Designing a minibinder against a (2Fe-2S)-binding protein

The target is a (2Fe-2S)-binding protein: MPKLTVEGYGEFDVPAGKRLVLAMTDEAGVDQLHACGGVAKCTTCRVEFIDGEPETMTDAEKAVLEARGIEGARLSCQIVCNHDMTVRAISRFEGSGRKDSGPRPADEVQP

Starting binder: SPFDEITFTFDPNDKVSVYSVFFEALSKGLLPIMKELFRRHGLSQRQLERFLDDAEMAFLDFVRDRRRITMREIKDFMIDYFYEKYGRG

The two are predicted to dock like this:
Amino acid sequence: MPKLTVEGYGEFDVPAGKRLVLAMTDEAGVDQLHACGGVAKCTTCRVEFIDGEPETMTDAEKAVLEARGIEGARLSCQIVCNHDMTVRAISRFEGSGRKDSGPRPADEVQP
Amino acid sequence: SPFDEITFTFDPNDKVSVYSVFFEALSKGLLPIMKELFRRHGLSQRQLERFLDDAEMAFLDFVRDRRRITMREIKDFMIDYFYEKYGRG
């Protein structure tokens, strides 16, 4: 099982192929925002990689990161856990002023 | 101006369509405008990123009864929201 390390939350064994945004919530217990429901139409699922950043990026992720001018972060909704990763949460529900974290993302990467 | 008159249509009850308008407005030229505003006020890239998150949430509420909006209106909203957040002494 891949190991997910989240700064300030610990280390967690994650099912291979699980969406990183779901592993942040389910295994790590982070109150991770995903306002658009994990469809790459917002950037609230941003994470910062400390180690294990994938070399690939979906076209949807590229487009949204560029449009929002995001640097040094990746969209956890567009990444699956298929190797060990170390990340830092950026956009959390606590302190956000939002009513909720957004619709729970589907099990498979979308779009 | 042609920029100011760019018009977006959306379904206010479909959050994805609203977020898509916000994304498109930034892509079509609003992002450099906001970057320059942040630069002039000595604000960081991280502050811009957080501001855009907050502005997106506020934008959803701002357009809740609308199906159409112009770039000028989005720009005015963003600048007003910026000064509400950072321009208070």
């Amino acid at each position: 099982m891949p190991k997910l390390t989240v700064e300030g939350y610990g280390e967690f064994d994650v099912p291979a192929g699980k969406r990183l945004v779901l592993a942040m919530t389910d295994e790590a217990g982070v109150d991770q925002l995903h306002a658009c429901g994990g469809v790459a139409k917002c950037t609230t699922c941003r994470v910062e990689f400390i180690d294990g950043e994938p070399e690939t990026m979906t076209d949807a992720e590229k487009a949204v990161l560029e449009a929002r001018g995001i640097e040094g972060a990746r969209l956890s909704c567009q990444i699956v856990c298929n190797h060990d990763m170390t990340v830092r949460a950026i956009s959390r529900f606590e302190g956000s002023g939002r009513k909720d974290s957004g619709p729970r993302p589907a099990d498979e990467v979308q779009p | 101006s042609p920029f100011d008159e760019i018009t977006f249509t959306f379904d206010p009850n479909d959050k994805v369509s609203v977020y898509s308008v916000f994304f498109e407005a930034l892509s079509k030229g609003l992002l450099p405008i906001m970057k320059e505003l942040f630069r002039r006020h000595g604000l960081s890239q991280r502050q811009l990123e957080r501001f855009l998150d907050d502005a997106e949430m506020a934008f959803l509420d701002f357009v809740r009864d609308r199906r159409r909006i112009t770039m000028r209106e989005i720009k005015d909203f963003m600048i007003d929201y910026f000064y509400e957040k950072y321009g208070r002494g």

All structures and changes in binding described here are computed predictions, and none has been checked by experiment.

1. Problem: The binder's Arg46, in helix 3, forms a salt bridge with target Glu48. What does p.Arg46Phe do? Solution: The variant underperforms the starting design in silico, so the start remains the incumbent, the best design so far. No reliable bound arrangement emerges, but losing the charge pair is a plausible cause.

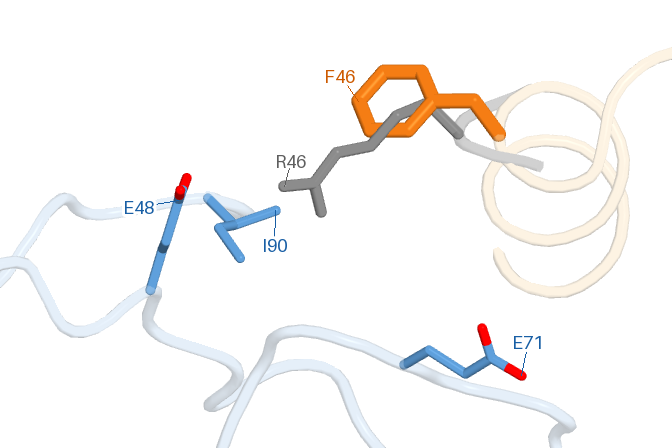
The p.Arg46Phe site with target Glu48, Glu71 and Ile90, showing the old side chain in gray, the new one in orange and target residues in blue. The close-ups each come from a single predicted structure, whose polar contacts are dashed; the text counts only contacts that most of the models share.

2. Problem: Ser20, in binder helix 1, only grazes target Lys41. How does p.Ser20Asp fare? Solution: Predicted binding is about the same, and the incumbent stays. The aspartate rests against that lysine and forms a salt bridge, perhaps gaining no more than it costs to strip water from both charges.

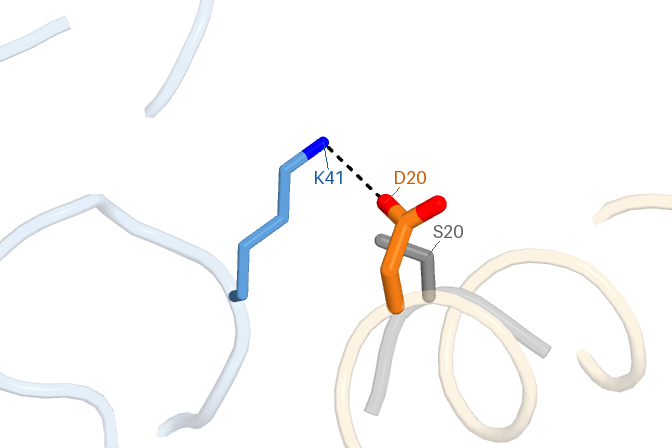
Substitution p.Ser20Asp beside target Lys41.

3. Problem: Ser27, also in binder helix 1, hardly reaches target Ala67. What follows from p.Ser27Asp? Solution: This variant is predicted to bind more weakly and is dropped. It cannot be placed on the target with confidence, and the serine's faint contact does not explain the loss.

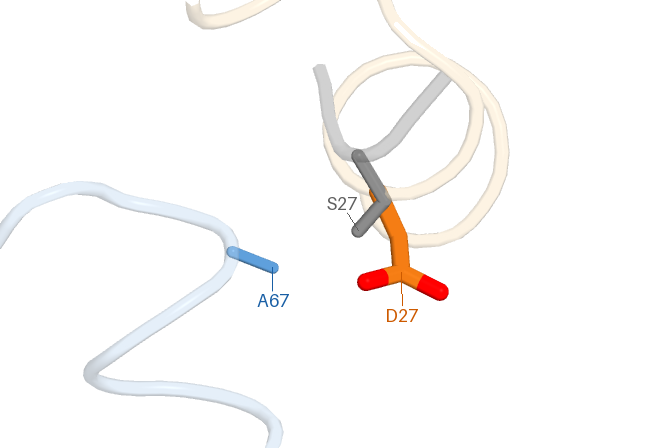
Substitution p.Ser27Asp with target Ala67.

4. Problem: Leu26 of binder helix 1 lies against target Arg68. Does p.Leu26Asp change anything? Solution: It roughly matches the incumbent in silico and is not adopted. A salt bridge to the same arginine replaces the nonpolar contact, apparently an even trade.

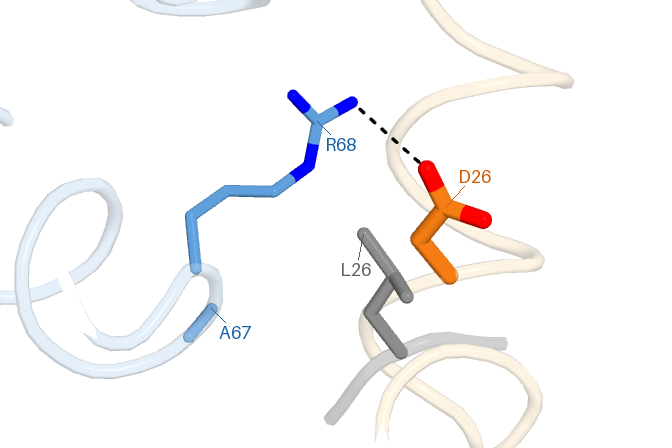
Substitution p.Leu26Asp near target Ala67 and Arg68.

5. Problem: Glu56, in binder helix 3, forms salt bridges with target Arg68 and Arg98. What is the effect of p.Glu56Ile? Solution: The variant underperforms in silico and is set aside. Its position on the target is uncertain. The lost charge may contribute, as may isoleucine's branching next to the backbone, which can fit awkwardly in a helix.

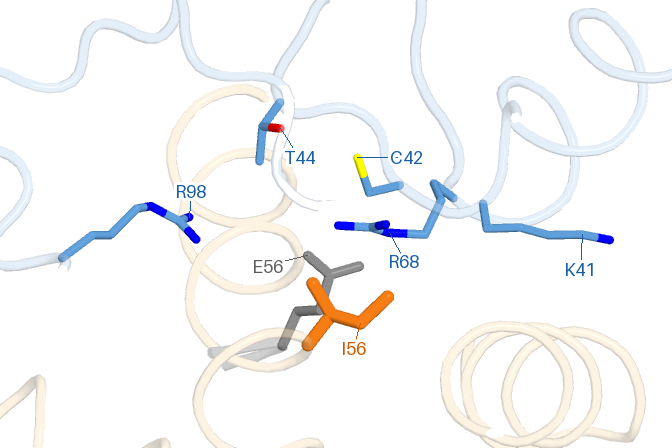
Substitution p.Glu56Ile with target Lys41, Cys42, Thr44, Arg68 and Arg98.

6. Problem: Met57 of binder helix 3 rests on target Gly97 and Arg98. How does p.Met57Tyr compare? Solution: It is predicted to bind far more tightly and becomes the incumbent. The tyrosine stays against target Arg98 and adds a hydrogen bond to the backbone of target Lys99. Elsewhere, binder Gln45 and Arg46 pick up contacts with target Glu71, while binder Leu52 leaves target Arg68. A flat ring with a hydroxyl probably suits this loop because it can both support an arginine and bond to exposed backbone.

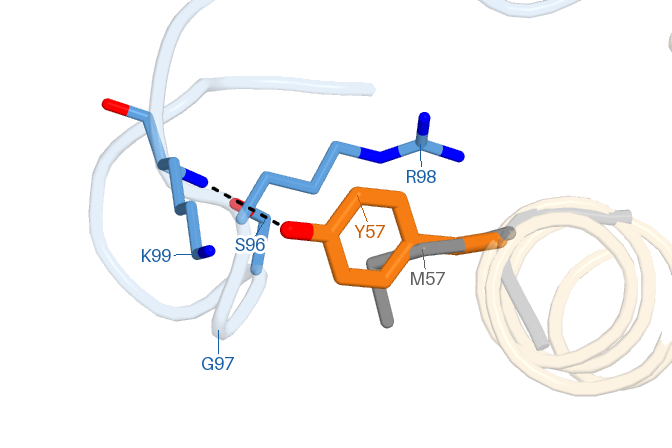
Substitution p.Met57Tyr alongside target Ser96, Gly97, Arg98 and Lys99.

7. Problem: Val16, in binder helix 1, touches target Val39. What happens with p.Val16Gly? Solution: The variant outperforms the incumbent in silico and replaces it. Glycine itself makes no lasting contact, but binder Tyr19 now hydrogen-bonds to the backbone of target Ala35, and binder Ser20 to target Lys41. Binder Leu52 returns to target Arg68, while hydrogen bonds from binder Arg46 to target Glu71 and from binder Asp53 to target Ser91 disappear. Removing the side chain may let its neighbors settle more favorably.

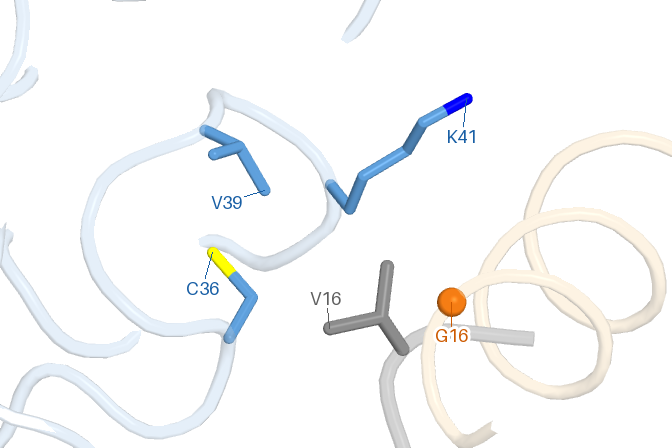
Substitution p.Val16Gly near target Cys36, Val39 and Lys41.

8. Problem: Phe23 of binder helix 1 covers target Ala63, Val64 and Ala67. Where does p.Phe23Asn lead? Solution: By a wide margin, it outperforms the incumbent in silico and is carried forward. The asparagine hydrogen-bonds to the backbone of target Lys41 and to target Arg68, although binder Tyr19 loses its packing against target Ala35. An amide can both donate and accept hydrogen bonds, and linking a target loop to a target helix this way seems worth more than covering the nonpolar patch.

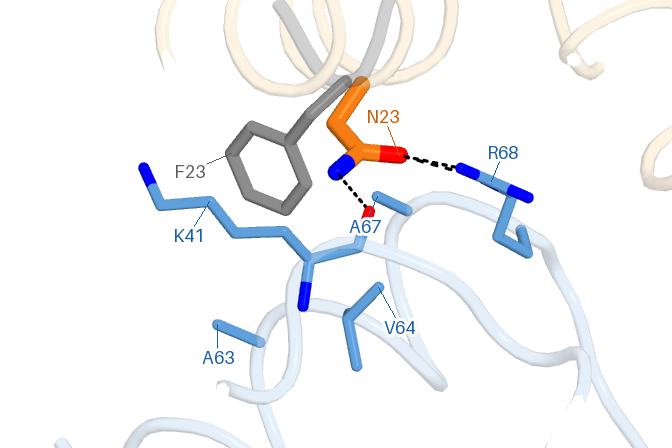
Substitution p.Phe23Asn among target Lys41, Ala63, Val64, Ala67 and Arg68.

9. Problem: Leu31, in binder helix 2, leans on target Arg68. What does p.Leu31Phe do? Solution: Predicted binding is essentially unchanged, so leucine stays. The ring contacts both Arg68 and Gly69 of the target, but the extra coverage appears to matter little.

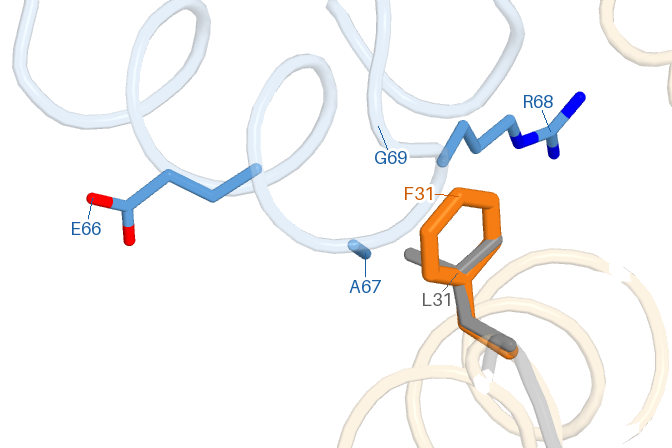
Substitution p.Leu31Phe with target Glu66, Ala67, Arg68 and Gly69.

10. Problem: Glu49 of binder helix 3 touches target Ile70 and hydrogen-bonds to the backbone of target Glu71. How does p.Glu49Tyr fare? Solution: It is about level with the incumbent in silico and is not kept. Tyrosine preserves both contacts and adds packing and a backbone hydrogen bond at target Gly69. Binder Gln45, however, lets go of target Gly69 and Glu71, which may cancel the gain.

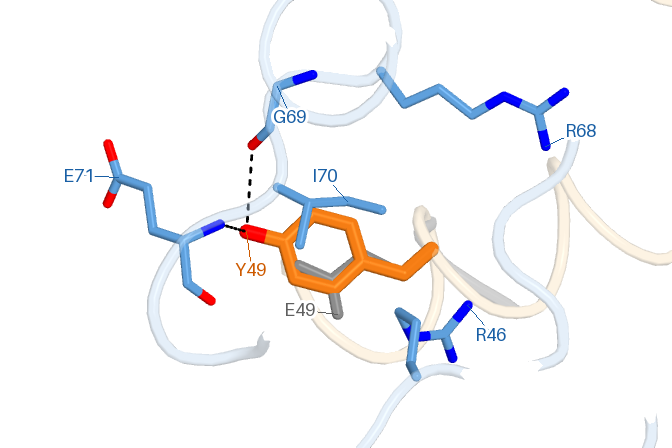
Substitution p.Glu49Tyr with target Arg46, Arg68, Gly69, Ile70 and Glu71.

11. Problem: Binder Asn23 hydrogen-bonds to the target's Lys41 backbone and Arg68. What comes of p.Asn23Leu? Solution: The variant is predicted to bind more weakly, and asparagine remains. Leucine sits against target Val64, Ala67 and Arg68. It is similar in size but nonpolar, which points to the missing hydrogen bonds as the cause.

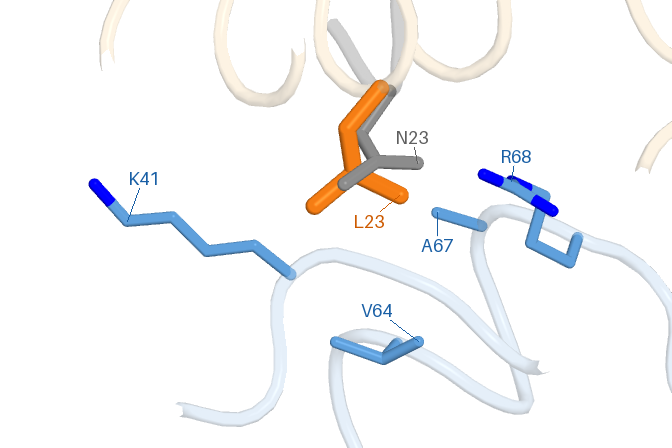
Substitution p.Asn23Leu near target Lys41, Val64, Ala67 and Arg68.

12. Problem: With binder Asn23 still linking target Lys41 and Arg68, how does the more flexible side chain of p.Asn23Met compare? Solution: It underperforms in silico and is discarded. Methionine contacts target Val64 and Ala67, and binder Leu52 loses touch with target Arg68. Flexibility apparently cannot make up for the amide's bonds.

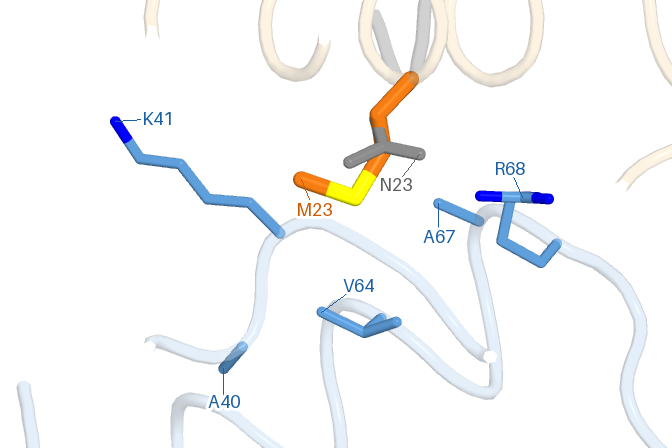
Substitution p.Asn23Met with target Ala40, Lys41, Val64, Ala67 and Arg68.

13. Problem: Binder Leu31 lies against target Arg68. What happens when p.Leu31Lys puts a positive charge there? Solution: Predicted binding hardly moves, and the incumbent stands. The lysine forms a salt bridge and a backbone hydrogen bond with target Glu66. Meanwhile binder Asp53 trades its salt bridge with target Arg68 for a hydrogen bond to target Ser91, possibly offsetting the new pairing.

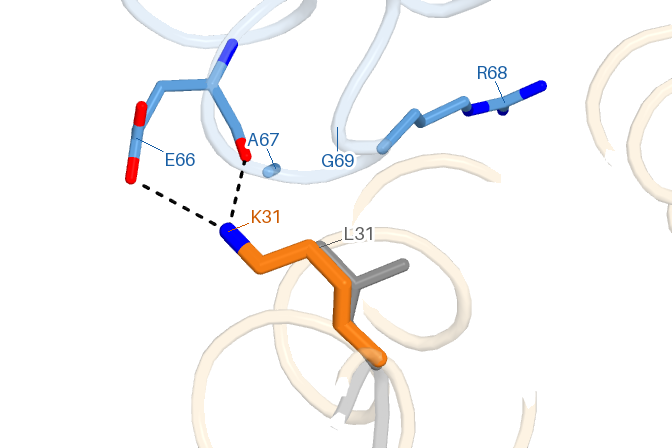
Substitution p.Leu31Lys beside target Glu66, Ala67, Arg68 and Gly69.

14. Problem: Binder Asn23 bonds to target Arg68 and the backbone of target Lys41. What does an acid do here, in p.Asn23Glu? Solution: This variant is predicted to bind far more weakly and is rejected. Glutamate merely rests on target Ala67, forming no salt bridge despite the basic residues nearby. Longer than asparagine and unable to donate a hydrogen bond, it probably leaves an unpaired charge in the interface.

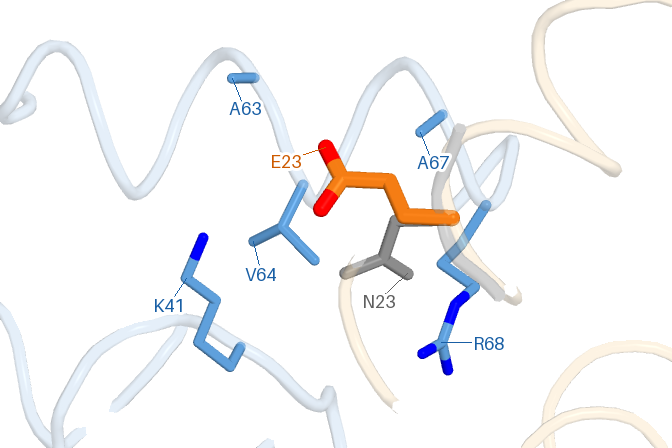
Substitution p.Asn23Glu among target Lys41, Ala63, Val64, Ala67 and Arg68.

15. Problem: In the incumbent, binder Leu26 only brushes target Ala67 and Arg68. Does p.Leu26Ala make a difference? Solution: The two designs perform alike in silico, so leucine is retained. Alanine just grazes target Ala67, and binder Leu31 gains contact with target Gly69. As with the earlier aspartate, this position seems to contribute little.

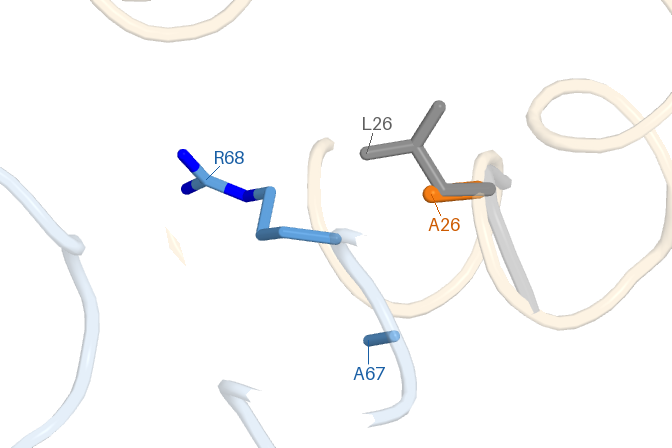
Substitution p.Leu26Ala near target Ala67 and Arg68.

16. Problem: Tyr19 of binder helix 1 lies on target Cys36 and Lys41 and hydrogen-bonds to the backbone of target Ala35. What follows from p.Tyr19Phe? Solution: Predicted binding holds steady, and tyrosine stays. Phenylalanine contacts all three residues without the hydrogen bond, and binder Ser20 loses its bond to target Lys41. The ring likely matters more than the hydroxyl.

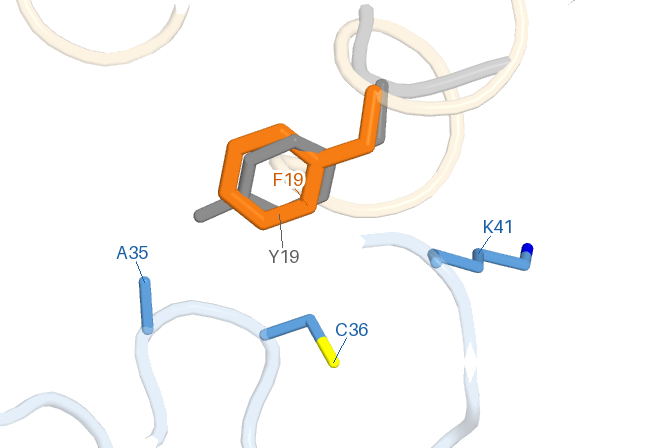
Substitution p.Tyr19Phe with target Ala35, Cys36 and Lys41.

17. Problem: Binder Glu56 now pairs only with target Arg68. How does p.Glu56Leu fare? Solution: It comes out about even in silico and is not adopted. Leucine contacts target Cys42, and binder Asp53 gains backbone hydrogen bonds to target Thr43 and Thr44, while binder Tyr19 loses its bond to target Ala35. The new contacts may compensate for the lost salt bridge. Isoleucine was tried in an earlier incumbent, so shape need not be the only difference between the two results.

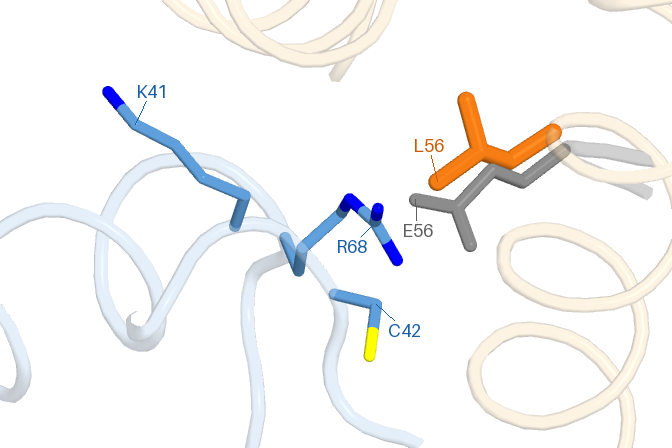
Substitution p.Glu56Leu beside target Lys41, Cys42 and Arg68.

18. Problem: Starting again from the salt bridge between binder Glu56 and target Arg68, what does p.Glu56Tyr do? Solution: The variant underperforms in silico, leaving the incumbent in place. The new ring scarcely reaches that arginine. Binder Asp54 gains a salt bridge with target Arg98, but binder Tyr57 loses its hold on target Arg98 and Lys99, and binder Tyr19 its bond to target Ala35. The added bulk may push these neighbors out of position.

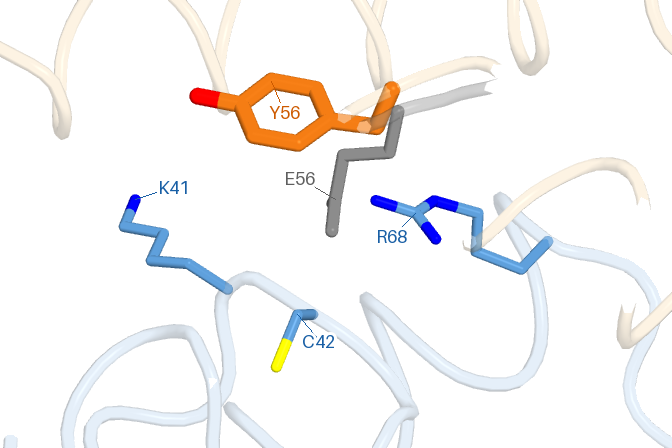
Substitution p.Glu56Tyr with target Lys41, Cys42 and Arg68.

The best design overall is variant 8, p.Val16Gly/p.Phe23Asn/p.Met57Tyr. Its interface is modelled with confidence, and it is predicted to bind far more tightly than the start.

Final binder: SPFDEITFTFDPNDKGSVYSVFNEALSKGLLPIMKELFRRHGLSQRQLERFLDDAEYAFLDFVRDRRRITMREIKDFMIDYFYEKYGRG

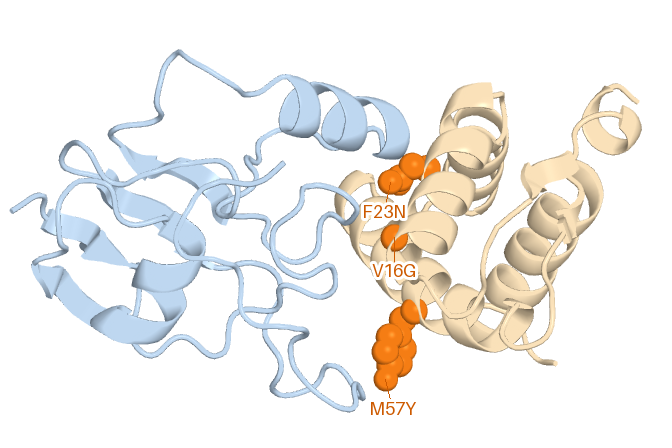
The whole final complex, with the target in pale blue, the binder in pale orange and the side chains that differ from the start as orange spheres.

The predictions favor a binder that hydrogen-bonds to the backbone of the target's loops while surrounding target Arg68. The largest computed gains come from a small neutral amide at binder position 23 and a tyrosine at binder position 57, with a further gain from glycine at binder position 16. An aromatic ring at binder position 19, with or without a hydroxyl, covers target Cys36 and Lys41. Binder Phe22, Leu31 and Leu52 enclose target Arg68, and binder Asp53 pairs with target Arg46 and Arg68, although of these four binder residues only Leu31 is varied.

On the binder, the predictions argue against nonpolar or acidic residues at position 23, phenylalanine in place of Arg46, aspartate at 27, and isoleucine or tyrosine at 56, where glutamate and leucine serve about equally. Binder positions 20, 26, 31 and 49 tolerate the substitutions tried, but new salt bridges or extra packing there bring no predicted gain.